Scientist: A tryptophan ringed by arginines marks this site on the target, a Nudix hydrolase domain-containing protein from Actinomycetes.

The target is: MQFRIAAYGEVRDENGRVLLTRRTRGREAGPWHLPGGVLDHGEPPKRAAGRLVLEHTGYEVAVGAPLEAVAVARRGVHTNAIIYTAKVTGDPGDDFEGDTAEWVEPARAAAESHSPFVSACLHLADDRLAGRVDKAPQETRPVPPSKAKKGRRRRGQRFGAYGVVADGDGRILLARIAEGYPGGGTWHLPGGGVDFGESPRAAVSREIYEETGQEAQVGELLNVTSFRHRRAIGPEGYPLDWHGVRAIYSATVEDPSAAQVVEAAGGSTSESRWWDADALDDLPLSAAVEDALQVVDLKNLAAQA

The starting minibinder is: SEEEAKRKVDIVKNMVLATFKSGKNIPEGLKAAYEEMKKLGFTADMQLDLFQQLGPKLHEPQMALLLQEFTKLAQ

Here is the predicted structure of the unmutated complex.
């Protein structure tokens, strides 16, 4: 089984049309695709979205907030794909050469043949609450392969999904990293890796339950962060170039209970607890929590509980 | 052979997973997995395959500890 991470731009014009691409070979046009593709190793997903929109369409864009992360699994390959909002900042030059790129009306895009991935993204743009993202995707080829084929054998990558979890009283749910682990004694977001064939939203919901015993409704994708570390490992000291990506969702718990670690998931979580928002300043927080709190409005999130 | 390399990767992968599942003597278990890598003559490709397979199966603190300990032992 193989895992990949991809990033895409949902680029809209002032009339709400979406920028799509397709390959035209012979007399038949292929399905519509979003501009995007597999990350270069170590590349922040937001940067990748902008780069790949430019490469595929010739448009320069300002990449905005993440909209969603989806999973597409086929033929032993699981892709975690992040979709960003984006706005045009520069038009293609007259000499740009690439696949057909068009500004497509949402109704036409919805009615025409498109990949399962584009179907999920167009649904998010129109009505993300309809749940059509959960449909099994059809097999497609969404993007060109990464250029760094030979270097991949020395490059490791991980995608994790995490939640900023609130209840109706504005409490935040945190999980304490066990002593003996890096960051031990700090409070972290509940979350973890995405299983093969699992969506990032399903992974967040599962991990919140396993680490805290809470049944959460997963909300918006708030942020996507990344990091890259190089190190020598193994008996021969072979270099490993490690790239991590975190998807951070909002989530709410309508009927909170006492937080409790339910799954004995290898002991990396020593405790979980509901915290009042005003108590957070006194806690040792992981960087991921600190970053998430800069972009989330806890009062607004609690009102959605 | 390719089949033999995959078998060797599975041995060390299972040692790492069992170490974290037990929750006991984790540094010692990770050292034993490292020594088994050495005994089995892991190539760079086999080491990368191991970490790629473990990434989705380990929580972030577990992966961080694994990488930290293996880096330390490699020095």
């Amino acid at each position: 089984m193989q895992f990949r991470i991809a990033a895409y731009g949902e680029v809209r014009d002032e009339n709400g049309r979406v920028l799509l691409t397709r390959r035209t070979r012979g007399r038949e046009a292929g399905p519509w695709h979003l501009p995007g593709g597999v990350l270069d190793h170590g590349e922040p997903p937001k940067r990748a979205a902008g780069r790949l929109v430019l490469e595929h369409t010739g448009y320069e864009v300002a990449v905005g907030a993440p909209l969603e992360a989806v999973a597409v699994a086929r033929r032993g390959v699981h892709t975690n794909a992040i979709i960003y909002t984006a706005k045009v900042t520069g038009d293609p030059g007259d000499d740009f050469e690439g696949d057909t790129a068009e500004w497509v009306e949402p109704a036409r895009a919805a009615a025409e043949s498109h990949s399962p991935f584009v179907s999920a993204c167009l649904h998010l743009a129109d009505d993300r609450l309809a749940g059509r993202v959960d449909k099994a995707p059809q097999e497609t080829r969404p993007v060109p392969p990464s250029k760094a084929k030979k270097g991949r054998r020395r490059r490791g990558q991980r995608f994790g999904a995490y939640g900023v979890v609130a209840d109706g009283d504005g409490r935040i749910l945190l999980a304490r990293i066990a002593e003996g682990y890096p960051g031990g004694g700090t409070w972290h977001l509940p979350g973890g890796g995405v299983d093969f064939g699992e969506s990032p939203r399903a992974a967040v919901s599962r991990e919140i339950y396993e680490e805290t015993g809470q049944e959460a409704q997963v909300g918006e994708l708030l942020n996507v962060t990344s990091f890259r570390h190089r190190r020598a490992i193994g008996p021969e000291g072979y270099p490993l170039d490690w790239h991590g990506v975190r998807a951070i969702y909002s989530a709410t718990v309508e009927d909170p209970s006492a937080a409790q670690v339910v799954e004995a998931a290898g002991g990396s979580t020593s405790e979980s607890r509901w915290w009042d928002a005003d108590a957070l300043d006194d806690l040792p927080l992981s960087a991921a929590v600190e970053d998430a709190l800069q972009v989330v409005d806890l009062k607004n999130l609690a009102a959605q509980a | 052979s390719e089949e033999e390399a995959k078998r060797k990767v599975d041995i060390v992968k299972n040692m790492v997973l069992a170490t974290f599942k037990s929750g006991k003597n984790i540094p010692e278990g990770l050292k034993a997995a490292y020594e088994e890598m050495k005994k089995l003559g892991f190539t760079a490709d086999m080491q990368l395959d191991l970490f790629q397979q473990l990434g989705p199966k380990l929580h972030e603190p577990q992966m961080a500890l694994l990488l930290q300990e293996f880096t330390k032992l490699a020095q």

Colleague: Every structure and binding outcome here is computed, not measured. Mutations are always in the 75-residue binder, and higher residue numbers belong to the target.

Scientist: The first trial combines Y34L, G55S, H59S and E60D. Y34 hydrogen-bonds to G234's backbone, G55's backbone to R158, and H59 to E207, while E60 engages Y162 and R246. Could these mutations boost binding?

Colleague: Yes, binding is predicted to improve, so this becomes the working design. S55 adds a hydrogen bond to R158 and touches W242, the site's tryptophan. D60 keeps Y162 but pairs with R158, S59 bonds to S268, and L34 gives up the hydrogen bond. Better engagement of R158 may explain the joint gain.

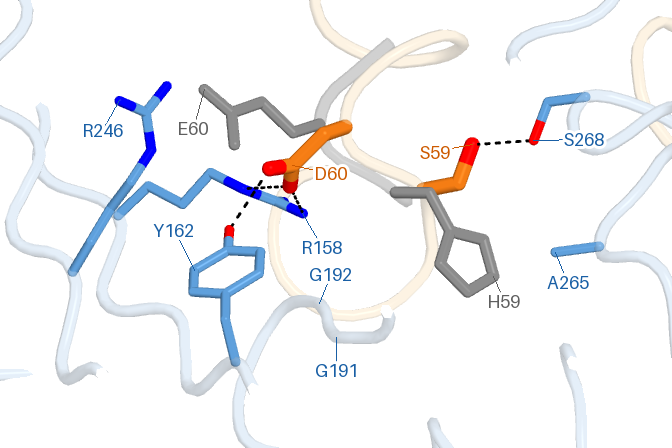
E60D and H59S near target R158, Y162 and S268, with old side chains gray, new ones orange and target residues blue. In every panel, a dashed line is a polar contact in that particular model; a bond that most other predictions lack is treated as absent in the text.

Scientist: I26 grazes Y181, T43 grazes Y238, and F70 and A74 meet I233 and G234. With I26R, T43K, F70Y and A74P, would the binder hold more firmly?

Colleague: No, less firmly in the prediction, so they are dropped. The binder shifts: R26 meets Y181 and Y70 meets L240, but K43 and P74 find no lasting partner. Disturbing the contacts around I233 and G234 may be the cost.

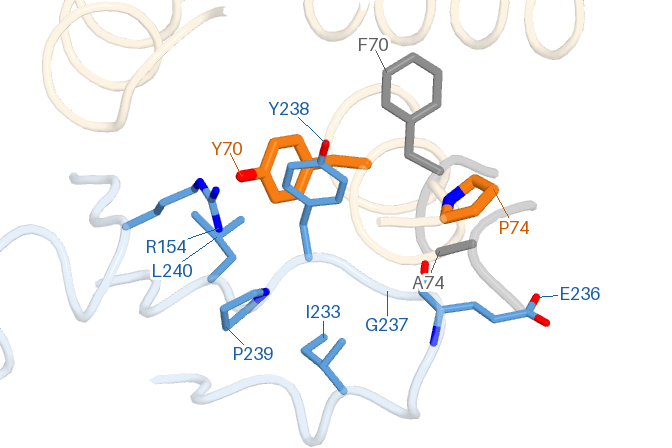
F70Y and A74P near target I233, Y238 and L240.

Scientist: In helix 4, D60 holds R158 and Y162, and A64 rests against P182. Does the D60I, A64G variant gain or lose affinity?

Colleague: It loses much of its predicted affinity and is discarded. I60 still touches Y162 but cannot form the salt bridge or hydrogen bond, and G64 hardly reaches P182. Both lost charge pairing and thinner packing probably hurt.

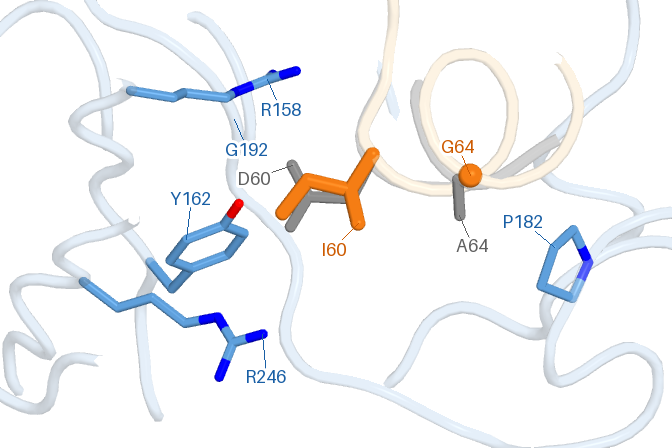
D60I and A64G near target R158, Y162 and P182.

Scientist: D45 currently has no stable contact, while L65 lies against Y181 and P182. Would D45E with L65G tighten or loosen the grip?

Colleague: Loosen it greatly, as modelled, so neither stays. E45 only brushes R154, and G65 only brushes P182. Glycine removes a hydrophobic contact with Y181 and may also destabilize helix 4.

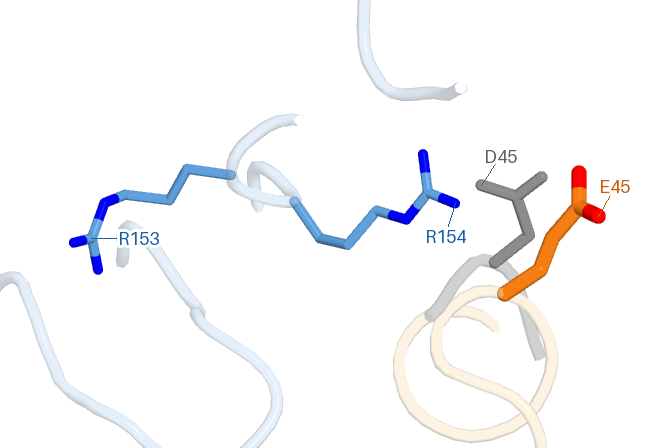
D45E near target R153 and R154.

Scientist: Q52 in helix 3 bonds to Q157's backbone, and Q68 in helix 4 skims P182 and R231. Could Q52M and Q68D boost binding?

Colleague: Yes, predicted binding rises, and both join the working design. M52 lies across G156, Q157 and W242, while D68 forms a salt bridge with R231. Nonpolar packing, charge pairing or both could be responsible.

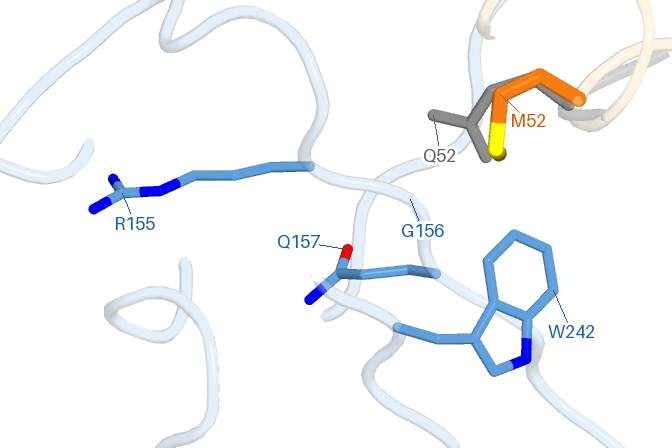
Q52M near target G156, Q157 and W242.

Scientist: A44 touches Y238, S55 bonds to R158, P56 meets the target's F3, and Q62 leans on Y181. With A44M, S55Q, P56Q and Q62M, would the hold be firmer?

Colleague: No, it is expected to be less firm, so the working design stands. Both methionines reach more target residues, but Q55 keeps only the backbone hydrogen bond to R158. Losing serine's side-chain bond may outweigh the added packing.

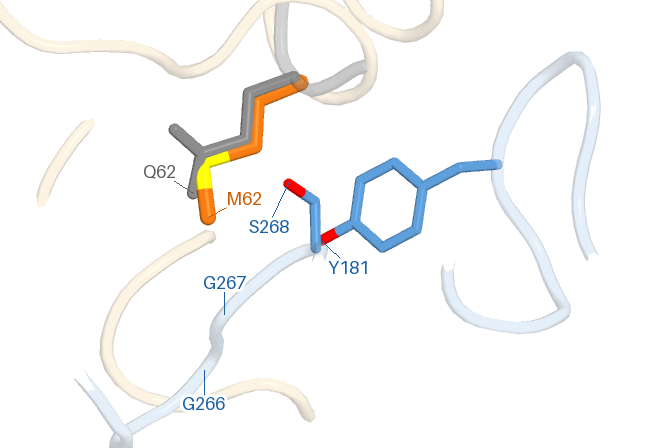
Q62M near target Y181, G267 and S268.

Scientist: L48 lies along R153 to R155, while L67 touches I233 and W242 and bonds through its backbone to R231. Does the L48R, L67F variant gain or lose affinity?

Colleague: It gains predicted affinity, and both mutations are kept. F67 nestles among H229, R231, I233, L240 and W242, a patch that plausibly suits a broad ring. R48 hydrogen-bonds to the backbones of R152 and R155, which may be how a positive side chain fits among arginines.

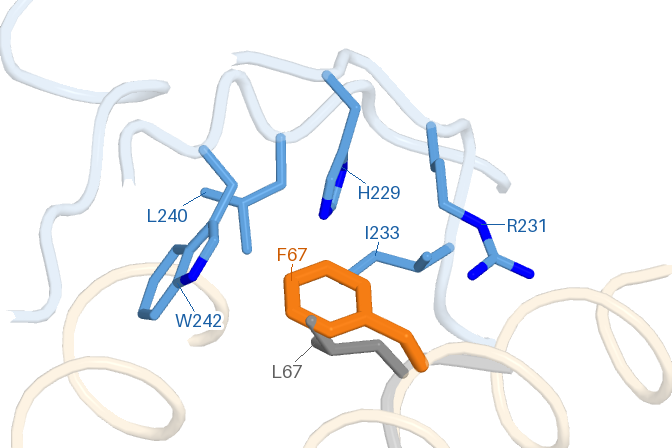
L67F near target H229, R231, I233, L240 and W242.

Scientist: F67 occupies that patch, and P61, early in helix 4, touches I177, Y181 and S268. Would P61E with F67L tighten or loosen the grip?

Colleague: Loosen it sharply, by the prediction, so both are rejected. E61 adds hydrogen bonds to H188 and S268, but L67 retains only W242. The emptier patch is a likely cause, though losing proline's rigidity could also matter.

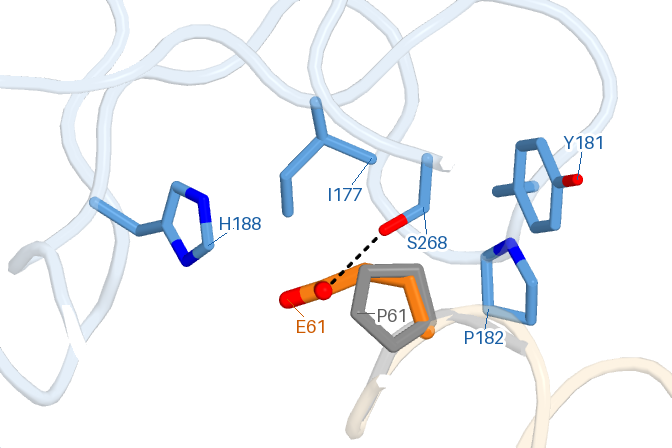
P61E near target I177, Y181, H188 and S268.

Scientist: L34 in helix 2 covers G234 and P235, and F51 in helix 3 meets I233, L240 and W242. Could L34Y and F51M boost binding?

Colleague: No, computed binding stays about level, and the working design is unchanged. Y34 and M51 keep the same partners, suggesting that these positions tolerate other bulky, largely nonpolar side chains.

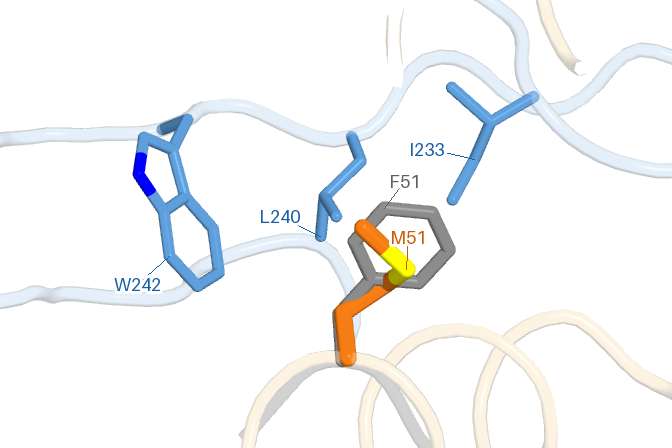
F51M near target I233, L240 and W242.

Scientist: Take L34F, A44V, D60E and F67W. L34 touches G234 and P235, A44 touches Y238, D60 now bridges R158 and R246, and F67 sits beside W242. Would the binder hold more firmly?

Colleague: No, far less firmly as modelled, so none is adopted. F34 and W67 keep their partners and V44 adds R154, but E60 loses R158, and binder Q47 loses its bonds to the backbones of I233 and Y238. The larger side chains may crowd the interface.

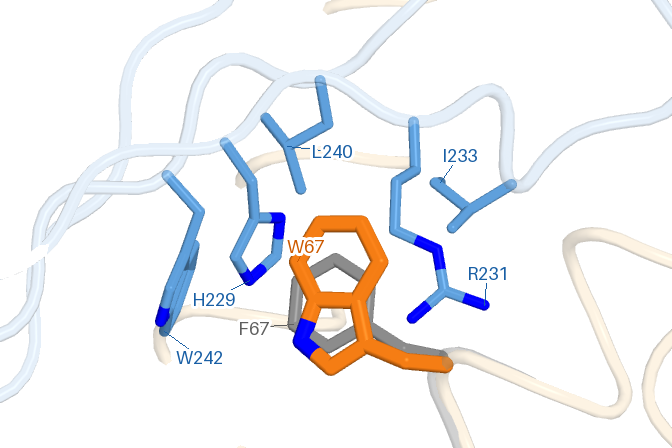
F67W near target H229, R231, I233, L240 and W242.

Scientist: D45 now forms a salt bridge with R153, and Q62 still leans on Y181. Does the D45S, Q62I variant gain or lose affinity?

Colleague: It is predicted to lose heavily and is set aside. The binder cannot be placed reliably, so contacts cannot explain why.

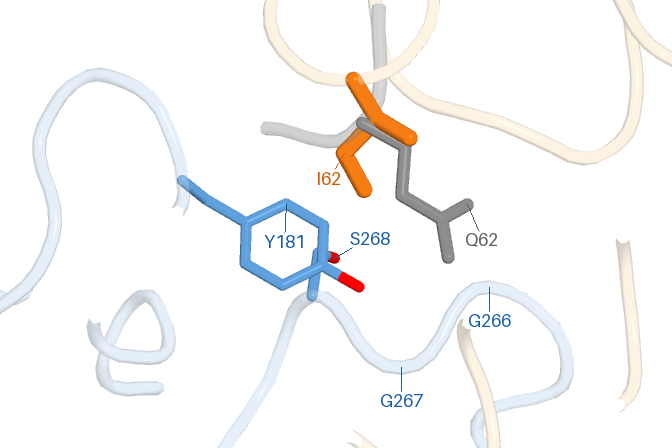
Q62I near target Y181, G267 and S268.

Scientist: F20 in helix 1 touches Y181, and F70 shares a backbone hydrogen bond with G234. Would F20W with F70L tighten or loosen the grip?

Colleague: Loosen it greatly, the prediction says, so neither is kept. W20 adds bonds to Y181 and G266, and L70 adds contact with I233 and G234. Elsewhere, F67 loses I233 and Q47 its bond to Y238, but the contacts do not clearly explain so large a drop.

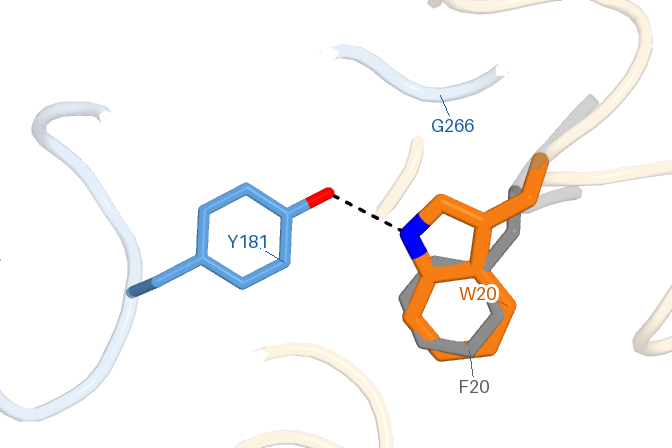
F20W near target Y181 and G266.

Scientist: D45 pairs with R153, Q62 touches Y181, A64 touches P182, and D68 pairs with R231. Could D45G, Q62L, A64I and D68A boost binding?

Colleague: No, predicted binding falls steeply, and the set is dropped. No trustworthy arrangement emerges, so blaming the removal of two arginine-facing acids is only a guess.

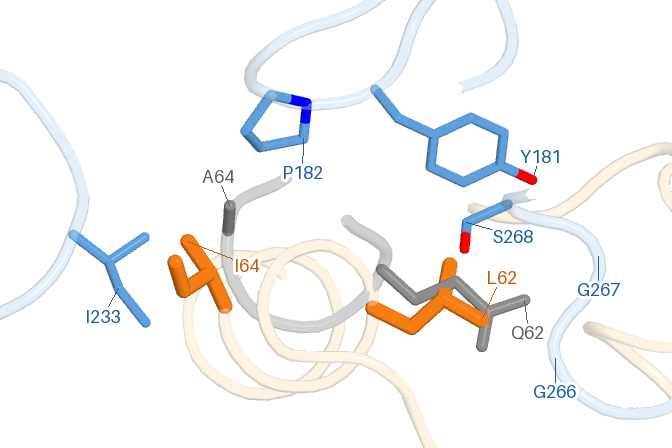
Q62L and A64I near target Y181 and P182.

Scientist: D68 and T71 both engage R231, by salt bridge and hydrogen bond respectively. With D68Q and T71W, would the hold be firmer?

Colleague: No, it is computed to be far weaker, so the working design stays. Q68 merely grazes P182, and W71 rests against R231 and I233. Bulk apparently cannot replace the arginine's polar partners.

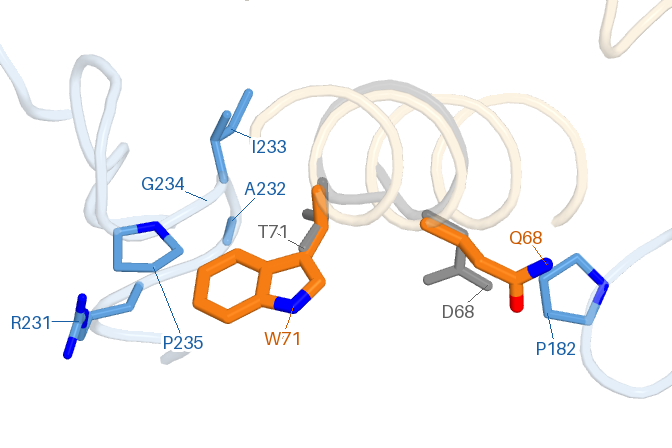
T71W and D68Q near target P182, R231 and I233.

Scientist: Which design is best overall?

Colleague: The one carrying Y34L, L48R, Q52M, G55S, H59S, E60D, L67F and Q68D. It is predicted to bind far better than the start, with a confidently modelled interface.

Its sequence is: SEEEAKRKVDIVKNMVLATFKSGKNIPEGLKAALEEMKKLGFTADMQRDLFMQLSPKLSDPQMALLFDEFTKLAQ

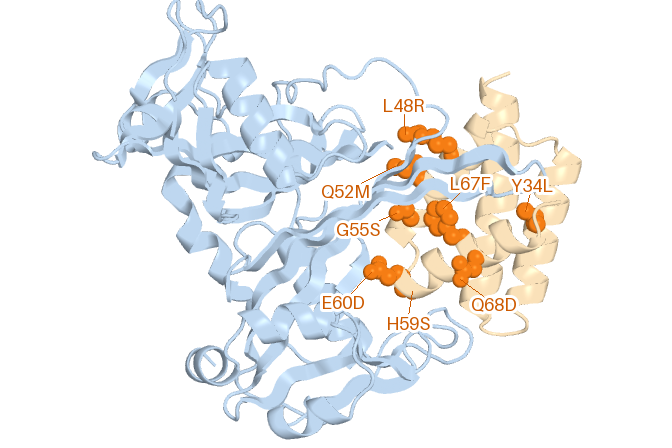
The whole final complex, with the target pale blue, the binder pale orange and side chains that differ from the start as orange spheres.

Scientist: What does this target want from a binder?

Colleague: The predictions favor a hydrophobic center bordered by partners for arginines, though mutations come in groups, so individual roles are inferred. Around target W242, they favor phenylalanine at binder position 67, methionine at 52, and either at 51. Binder F20, P61, A64 and L65 cover the Y181 and P182 loop, while leucine or tyrosine at 34 covers P235.

On the polar side, they favor aspartate at 60 and serine at 55 for R158, aspartate at 68 and threonine at 71 for R231, and aspartate at 45 for R153. Binder Q47 and R48 supply hydrogen bonds to the target's backbone. The predictions argue against removing those acids, putting glycine on helix 4's contact face, or adding bulk merely to touch more of the target.